# Antibody against a LytTR regulator: a surface rich in arginine and lysine

The binder covers a face of the target built from neighboring strands, edged by helices and loops. Much of this face is positively charged, with a few acidic residues among the arginines and lysines. The target is a LytTR family transcriptional regulator from Neolewinella; LytTR domains typically bind DNA. The binder is an antibody Fv. Every structure here is computed, and every change in binding is a prediction, not a measurement.

Target: MAFQSGQLTITSDPRSPDPRRDRIYVHYKKRMTRIMTSEIRYVEANRAYCHLVTTDGREFTLSLSLGALERQLPQGNIIRIHRSYLANVLHIDGIGDKALRTGKKTLPLSRNCREELFRRIRVIGKG

Starting design, heavy then light chain: VH: DVQLQESGPSLVKPSQTLSLTCSVTGDSIRDNYWSWIRKFPGNRLEYMGYVSNRGNTDYNPSLKSRISITRDTSKNQYYLDLNSVTTEDTATYYCANLDREYWGQGTLVTVSA VL: DIVLTQSPATLSVTPGNSVSLSCRASQSIDKFLHWYQQKSHESPRLLIKYASTLESGIPSRFRGRGRGTRFRLSINSVETEDFGMYFCQQSLDEVPTFGGGTKLEIK

Folding the sequences together gives this model.
Amino acid sequence: MAFQSGQLTITSDPRSPDPRRDRIYVHYKKRMTRIMTSEIRYVEANRAYCHLVTTDGREFTLSLSLGALERQLPQGNIIRIHRSYLANVLHIDGIGDKALRTGKKTLPLSRNCREELFRRIRVIGKG
Amino acid sequence: DVQLQESGPSLVKPSQTLSLTCSVTGDSIRDNYWSWIRKFPGNRLEYMGYVSNRGNTDYNPSLKSRISITRDTSKNQYYLDLNSVTTEDTATYYCANLDREYWGQGTLVTVSA
Amino acid sequence: DIVLTQSPATLSVTPGNSVSLSCRASQSIDKFLHWYQQKSHESPRLLIKYASTLESGIPSRFRGRGRGTRFRLSINSVETEDFGMYFCQQSLDEVPTFGGGTKLEIK
């Protein structure tokens, strides 16, 4: 729901799911398993596979390249941060010069990826 | 299954542009980062740069004014152009994908008058 | 620029003995350090990723350790196929860099 110009404008229920945008289905243990995009913490490249790690610590090995996964993910908060990593902006806890922190994990942050990351977050200036 | 093969001249004259092609078979280059790495006669390795899965590049600062890495996804090839070469550019040149552990065989390029 | 300094430049060893190779980074690279082997006339081969994770298919006599600025590669009971060049490589920076290499040769 959205408000504009002092009028109640109901455009959509903000809790109404869009199953093409808020989740993915991956092959895992001989079945299609649902992973909510909000649950994805980061993805790491590993040769022909990707390792997808969720916020509750589950790990999924996916038989595709990081770039192929990146192309198939719905548009949203999961972005490329480095040649070897995607990260979910929702779960980034700290951002340093060449690295970021998500939970207890430190991931590298390439210069080419910083600009896009900073477009997606609010930084409070010195005031 | 995946093979990378460097091709191009083995001899280049000083001040010319060294141009190499990496042909990739067994996988599409669309979704990966693709690199050029060289080994000098003294066995020192130098990472030269990459082209990303989105077509962005980043280069070793020591080469930034002279290097260009490009790709052609329709031919499944990517390229190295190194301008204004000198004899110090004599090296074995490798195409590579470090994340997937793919390396070409390497091609020796000699820069000599 | 992150500079990786490898030492010694050359290690001579009799097969069966153990060795340790050093890599020092000019600034912290956390665990983003990888070890490669290159034999004569071959392309480099990944041995250890992320400082300590043994790559699939690499013999267990290879072991990596370290974090931050100091890293070591150990080879227990060196075999004849282990002779060649060893390089460390950092992946923290946008453009990776390699160390200068250590040559492992037969004594």

Binder residues carry the prefix H: or L:, and target residues carry none. Numbers run sequentially along each chain, not in an antibody scheme.

At the start, H:D31 pairs with R71, H:D99 with R83, L:E55 with R47, L:D93 with K98 and L:E94 with R111. L:F32 lies against T106, L107 and P108. Each round tests substitutions on the best design so far.

## Round 1: L:F32I/L:E55N

Q: L:F32 in CDR-L1 packs against T106, L107 and P108, while L:E55 in CDR-L2 forms a salt bridge with R47. What happens when the first becomes isoleucine and the second asparagine?

A: The pair is expected to reduce affinity strongly, so the starting design stays. L:I32 keeps only P108, and L:N55 hardly meets R47, although H:E101 now pairs with that arginine. Losing an aromatic ring and a negative charge probably hurts, but the round cannot divide the blame.

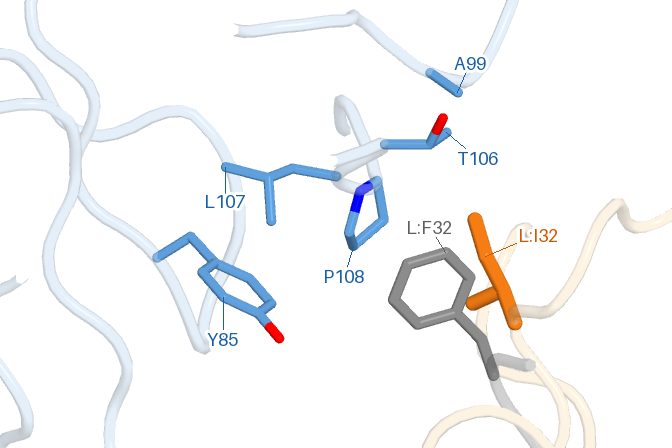
Close-up of L:F32I, old side chain gray and new one orange, with target residues Y85, A99, T106, L107 and P108 in blue. Dashes in these pictures mark polar contacts in a single prediction; only those that persist from model to model count as bonds in the text.

## Round 2: H:N53K

Q: H:N53 in CDR-H2 hydrogen-bonds to E70. Can a lysine, with its positive charge, do better beside this acid?

A: Predicted binding is greatly reduced, and the substitution is dropped. The model does not place K53 reliably, so contacts cannot explain the result. One possible reason is charge: R71 and R80 are also in this region, and another positive group may be unwelcome.

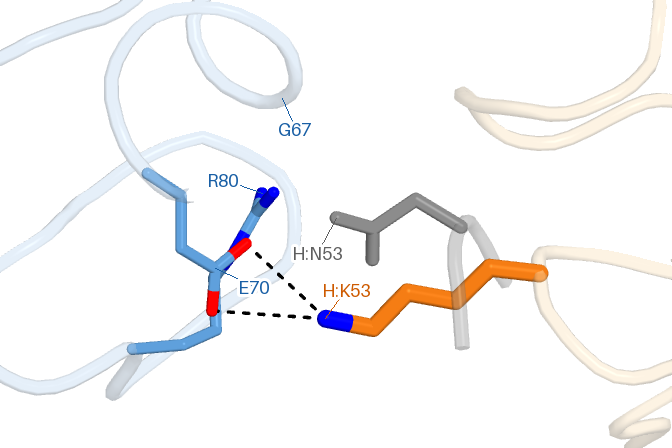
Close-up of H:N53K with target residues G67, E70 and R80.

## Round 3: H:Y33P/L:D30Y

Q: H:Y33 in CDR-H1 packs on R83, and L:D30 in CDR-L1 only grazes T106. What do proline at the first site and tyrosine at the second do together?

A: Predicted binding is essentially unchanged, and the pair is not carried forward. L:Y30 now packs on A99 and T106, and H:P33 still rests on R83. Meanwhile H:D99 loses its packing on R83 and S84, so gains and losses may offset each other.

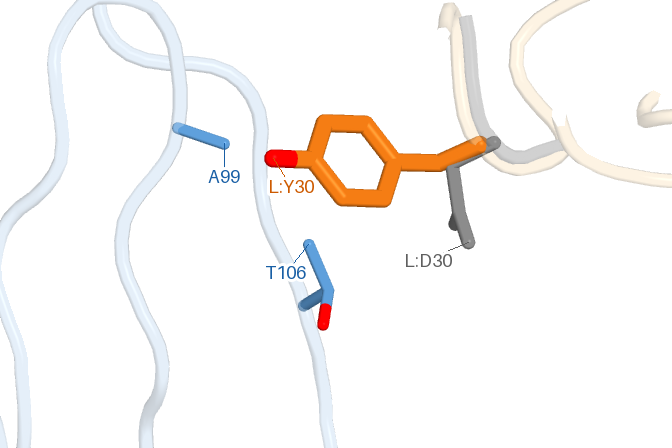
Close-up of L:D30Y with target residues A99 and T106.

## Round 4: H:R100F

Q: H:R100 in CDR-H3 packs on R47 and A48, and its side chain hydrogen-bonds to the backbone of R47. Can phenylalanine fill the same place?

A: This substitution is expected to reduce affinity sharply, and arginine stays. No dependable position emerges for F100. Phenylalanine is bulky but cannot make arginine's polar contact, which may be part of the problem.

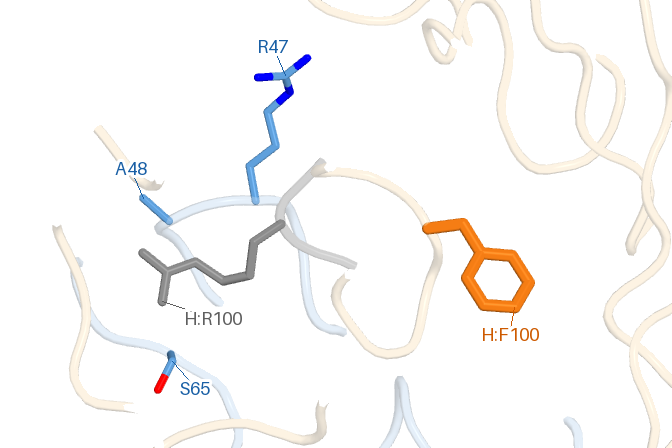
Close-up of H:R100F, the variant laid onto the earlier design's pose, with target residues R47, A48 and S65.

## Round 5: H:D99I

Q: H:D99, also in CDR-H3, has a salt bridge with R83, a hydrogen bond to S84, packing on A45, R83 and S84, and a backbone-to-backbone hydrogen bond with R47. What if it becomes isoleucine?

A: Predicted binding is improved, and H:D99I joins the best design so far. I99 keeps the backbone bond to R47 and the packing on R83, but the salt bridge is gone. The contact list alone would not foretell a gain; perhaps a greasy side chain is less costly to bury here than a charged one.

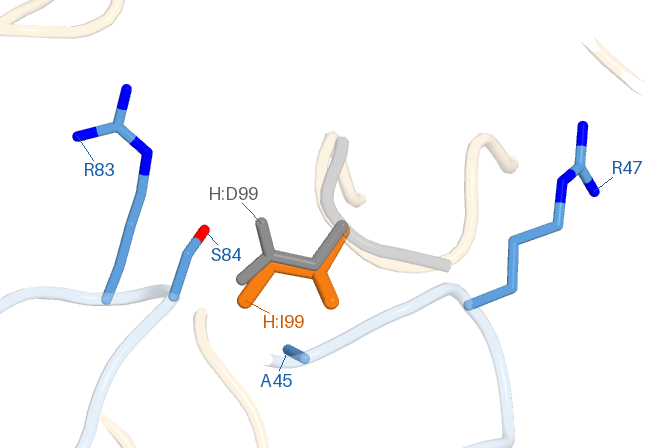
Close-up of H:D99I with target residues A45, R47, R83 and S84.

## Round 6: H:R100G/L:D93W

Q: H:R100 still packs on R47 and A48, now with a backbone hydrogen bond to R47. L:D93 in CDR-L3 forms a salt bridge with K98. What follows from glycine at the first and tryptophan at the second?

A: Together they are expected to reduce affinity strongly, and neither is kept. The model settles on no trustworthy placement for either residue. Glycine has no side chain to pack, and tryptophan has no charge to offer K98; the two effects cannot be separated.

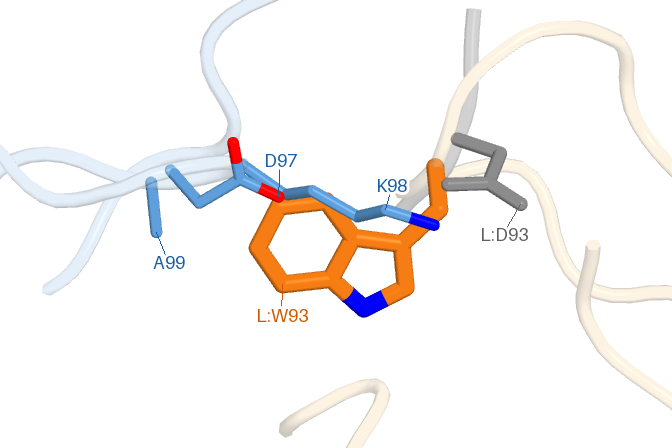
Close-up of L:D93W, the variant laid onto the earlier design's pose, with target residues D97, K98 and A99.

## Round 7: L:D93E

Q: The same L:D93 packs on K98 and pairs with its charge. Does glutamate, one carbon longer, change anything?

A: Predicted binding is about the same, so aspartate remains. E93 repeats both the packing and the salt bridge with K98. Keeping the negative charge probably explains the tolerance.

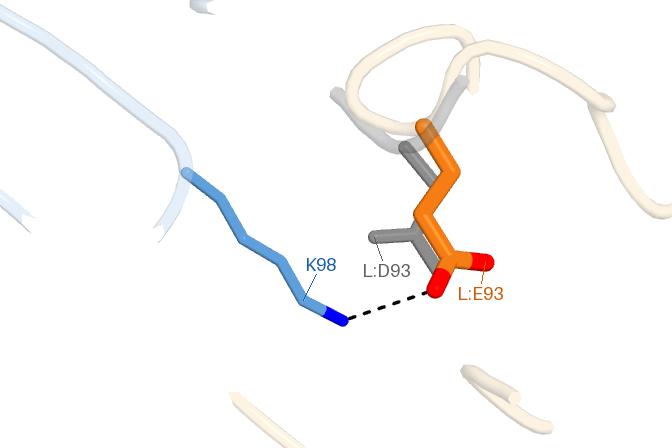
Close-up of L:D93E with target residue K98.

## Round 8: H:R54K

Q: H:R54 in CDR-H2 forms a salt bridge with E70. Will lysine serve as well?

A: There is no real change in predicted binding, and arginine is retained. K54 makes the same salt bridge, as expected when one positive side chain replaces another.

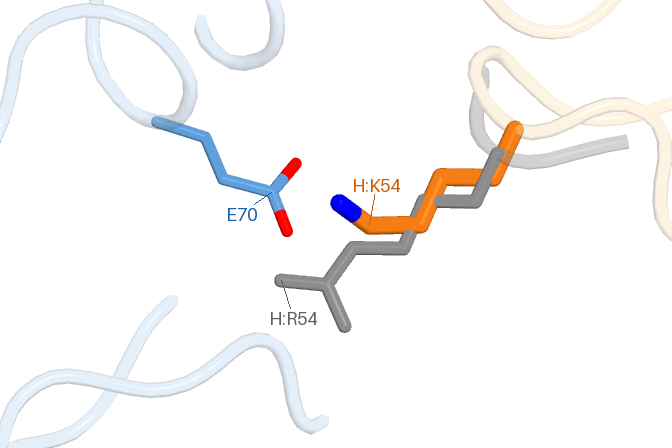
Close-up of H:R54K with target residue E70.

## Round 9: H:D31Y/H:Y33W

Q: In CDR-H1, H:D31 packs on G67 and A68, bonds to G67 through its backbone and forms a salt bridge with R71. H:Y33 packs on R83. What do larger aromatics, tyrosine and tryptophan, bring?

A: Predicted binding is much reduced, and both are set aside. Yet the modelled contacts look generous: Y31 holds G67 and A68 and hydrogen-bonds to R71, while W33 reaches R80 as well as R83. Losing the negative charge opposite R71 is one candidate cause, but the pair was not split.

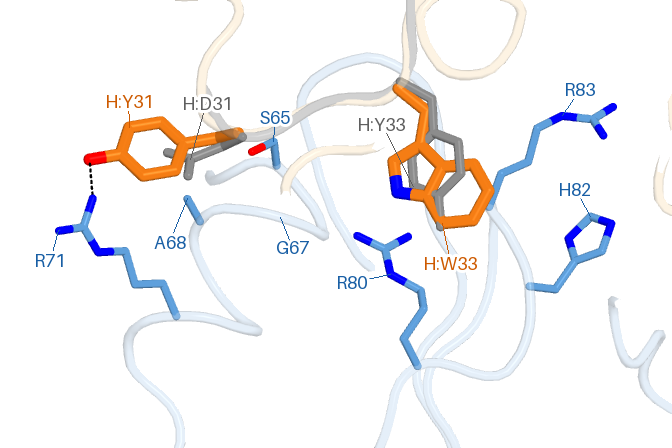
Close-up of H:D31Y and H:Y33W with target residues S65, G67, A68, R71, R80, H82 and R83.

## Round 10: L:E94Y

Q: L:E94 in CDR-L3 now makes a backbone hydrogen bond to R83. Can tyrosine take over in this arginine-rich corner?

A: The substitution is expected to reduce affinity markedly, and glutamate stays. The binder shifts on the target; Y94 packs on K98 and R111 and hydrogen-bonds to D97, while L:L92 leaves K98. Removing a negative charge among positive residues is a likely contributor.

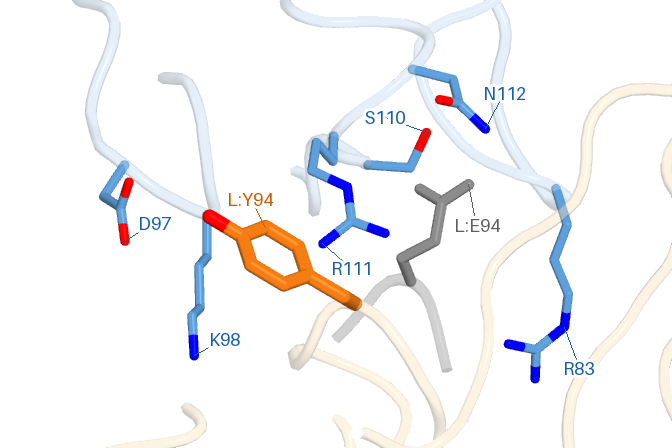
Close-up of L:E94Y with target residues R83, D97, K98, S110, R111 and N112.

## Round 11: H:Y50F

Q: H:Y50 in CDR-H2 just brushes N112 in the best design so far. Does its hydroxyl matter?

A: Apparently not here: predicted binding is unchanged, and tyrosine remains. F50 has no steady contact with the target, so little was at stake.

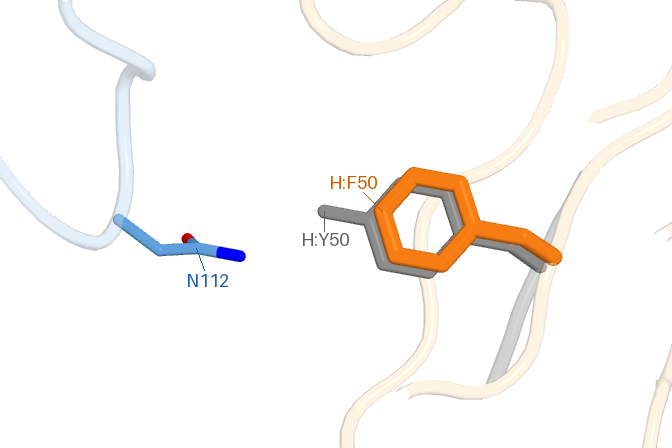
Close-up of H:Y50F with target residue N112.

## Round 12: L:S91A/L:E94D

Q: Two CDR-L3 residues hold the target through their backbones, L:S91 at H82 and L:E94 at R83. What happens when they become alanine and the shorter acid, aspartate?

A: Predicted binding is improved, and both are carried forward. A91 keeps its backbone bond. D94 keeps its own and adds side-chain hydrogen bonds to S110 and the backbone of R83. The shorter acid may simply fit better, though this round alone cannot assign the credit.

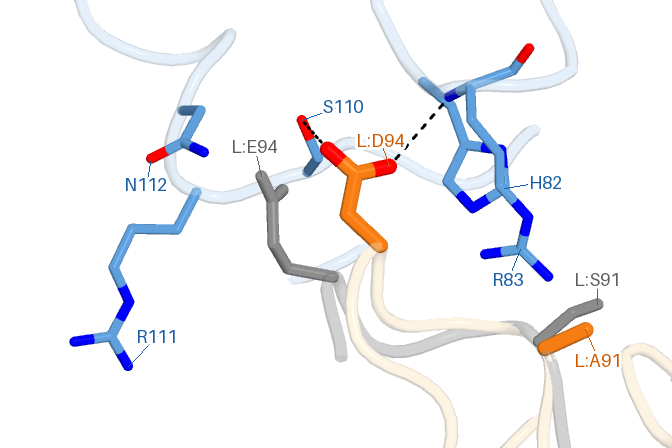
Close-up of L:E94D and L:S91A with target residues H82, R83, S110, R111 and N112.

## Round 13: L:P96N

Q: L:P96, at the end of CDR-L3, scarcely meets R83. What can a polar asparagine do there?

A: It is expected to enhance affinity, and it becomes part of the best design so far. N96 hydrogen-bonds to R83, an interaction proline's side chain cannot offer and a plausible source of the gain. Nearby, L:D94 also gains a hydrogen bond to H82.

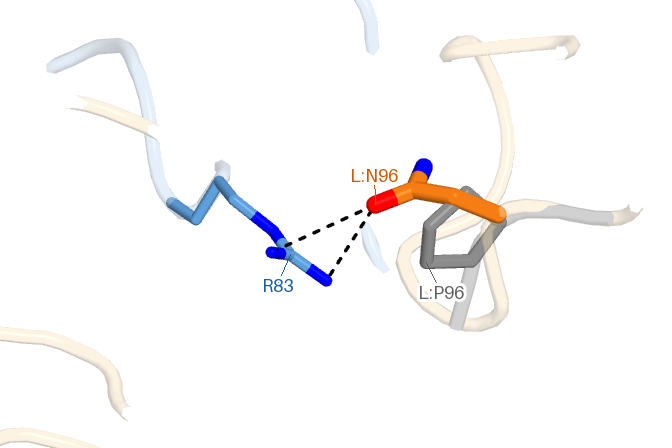
Close-up of L:P96N with target residue R83.

## Round 14: L:A91S

Q: L:A91 bonds to H82 through its backbone. Does restoring the original serine make a difference?

A: Predicted binding holds level, and alanine stays. S91 makes the same backbone bond, although L:L92 loses its own to H82. Since this site seems indifferent, the gain in round 12 more likely came from L:E94D.

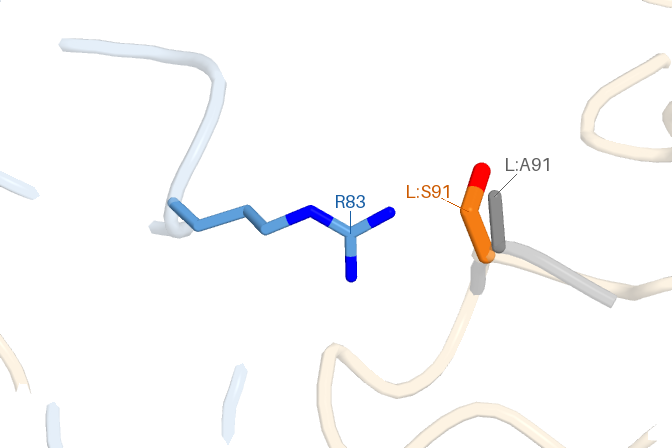
Close-up of L:A91S with target residue R83.

## Round 15: H:I99D

Q: H:I99 packs on R83. With the light chain now altered, would the original aspartate serve better?

A: Predicted binding is reduced, so isoleucine stays. D99 regains its salt bridge with R83, its hydrogen bond to S84 and its packing on A45, yet still ranks lower. This agrees with round 5: more listed contacts do not mean better predicted binding, and burying the charge may carry a cost.

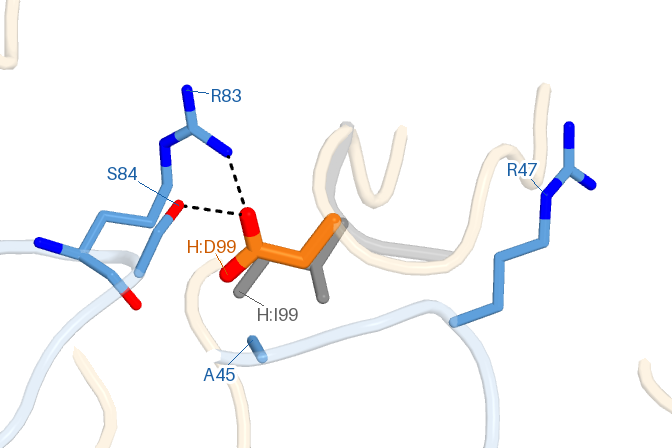
Close-up of H:I99D with target residues A45, R47, R83 and S84.

## Round 16: H:L98S

Q: H:L98 in CDR-H3 makes only slight contact with R83. Is it free to become serine?

A: No; affinity is expected to fall steeply, and leucine is kept. S98 itself packs on R83, but neighboring H:R100 loses its backbone bond to R47 and its packing on R47 and A48. Leucine's greasy bulk may help hold the loop in shape.

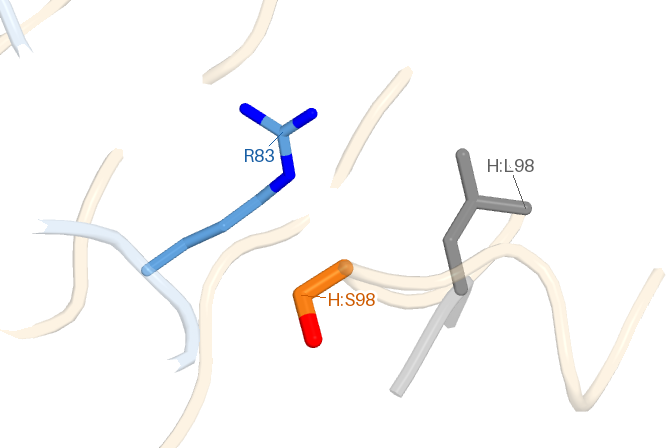
Close-up of H:L98S with target residue R83.

## Round 17: H:Y50F

Q: H:Y50 now hydrogen-bonds to N112. Does removing the hydroxyl matter in this setting?

A: Predicted binding is again unchanged, and tyrosine stays. F50 only skims R83 and N112, so the lost hydrogen bond seems to add little.

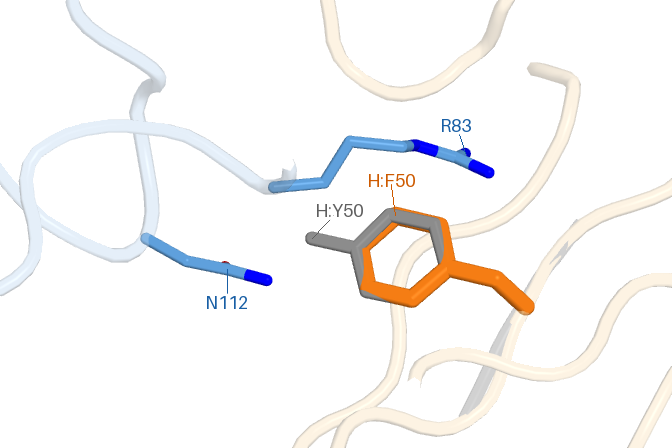
Close-up of H:Y50F with target residues R83 and N112.

## The overall best design

The best design carries H:D99I, L:S91A, L:E94D and L:P96N, and its predicted binding is far better than the starting design's.

Final design, heavy then light chain: VH: DVQLQESGPSLVKPSQTLSLTCSVTGDSIRDNYWSWIRKFPGNRLEYMGYVSNRGNTDYNPSLKSRISITRDTSKNQYYLDLNSVTTEDTATYYCANLIREYWGQGTLVTVSA VL: DIVLTQSPATLSVTPGNSVSLSCRASQSIDKFLHWYQQKSHESPRLLIKYASTLESGIPSRFRGRGRGTRFRLSINSVETEDFGMYFCQQALDDVNTFGGGTKLEIK

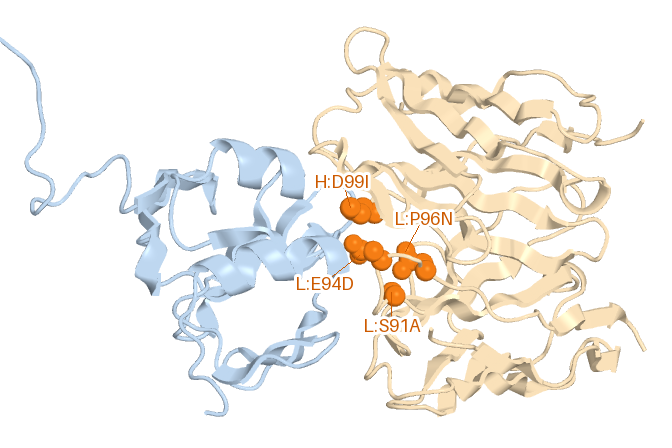
The whole final complex, target pale blue and binder pale orange, with the side chains that differ from the start as orange spheres.

## What this target wants from a binder

The predictions favor acids opposite the target's positive residues. At L:93 either acid serves K98, and at L:94 aspartate looks best, near R83 and S110, while tyrosine does poorly. H:D31 facing R71 and L:E55 facing R47 seem worth keeping, though each was tested only alongside another substitution.

Charge pairing is not the whole story. H:99, beside R83, favors isoleucine over aspartate in both directions tested. L:96 favors asparagine, which can hydrogen-bond to the same arginine.

In CDR-H3, keep arginine at H:100 against R47 and A48, and leucine at H:98, despite its slight contact with the target. L:F32 probably matters against T106, L107 and P108, but its loss was never tested alone. Near E70, H:54 accepts either positive residue, whereas H:53 favors asparagine and not lysine.

H:50 tolerates tyrosine or phenylalanine, and L:91 serine or alanine, so neither is a promising place to seek gains. Above all, avoid judging a substitution by its number of contacts: H:I99D and H:D31Y/H:Y33W both look well connected, yet are predicted to bind less well.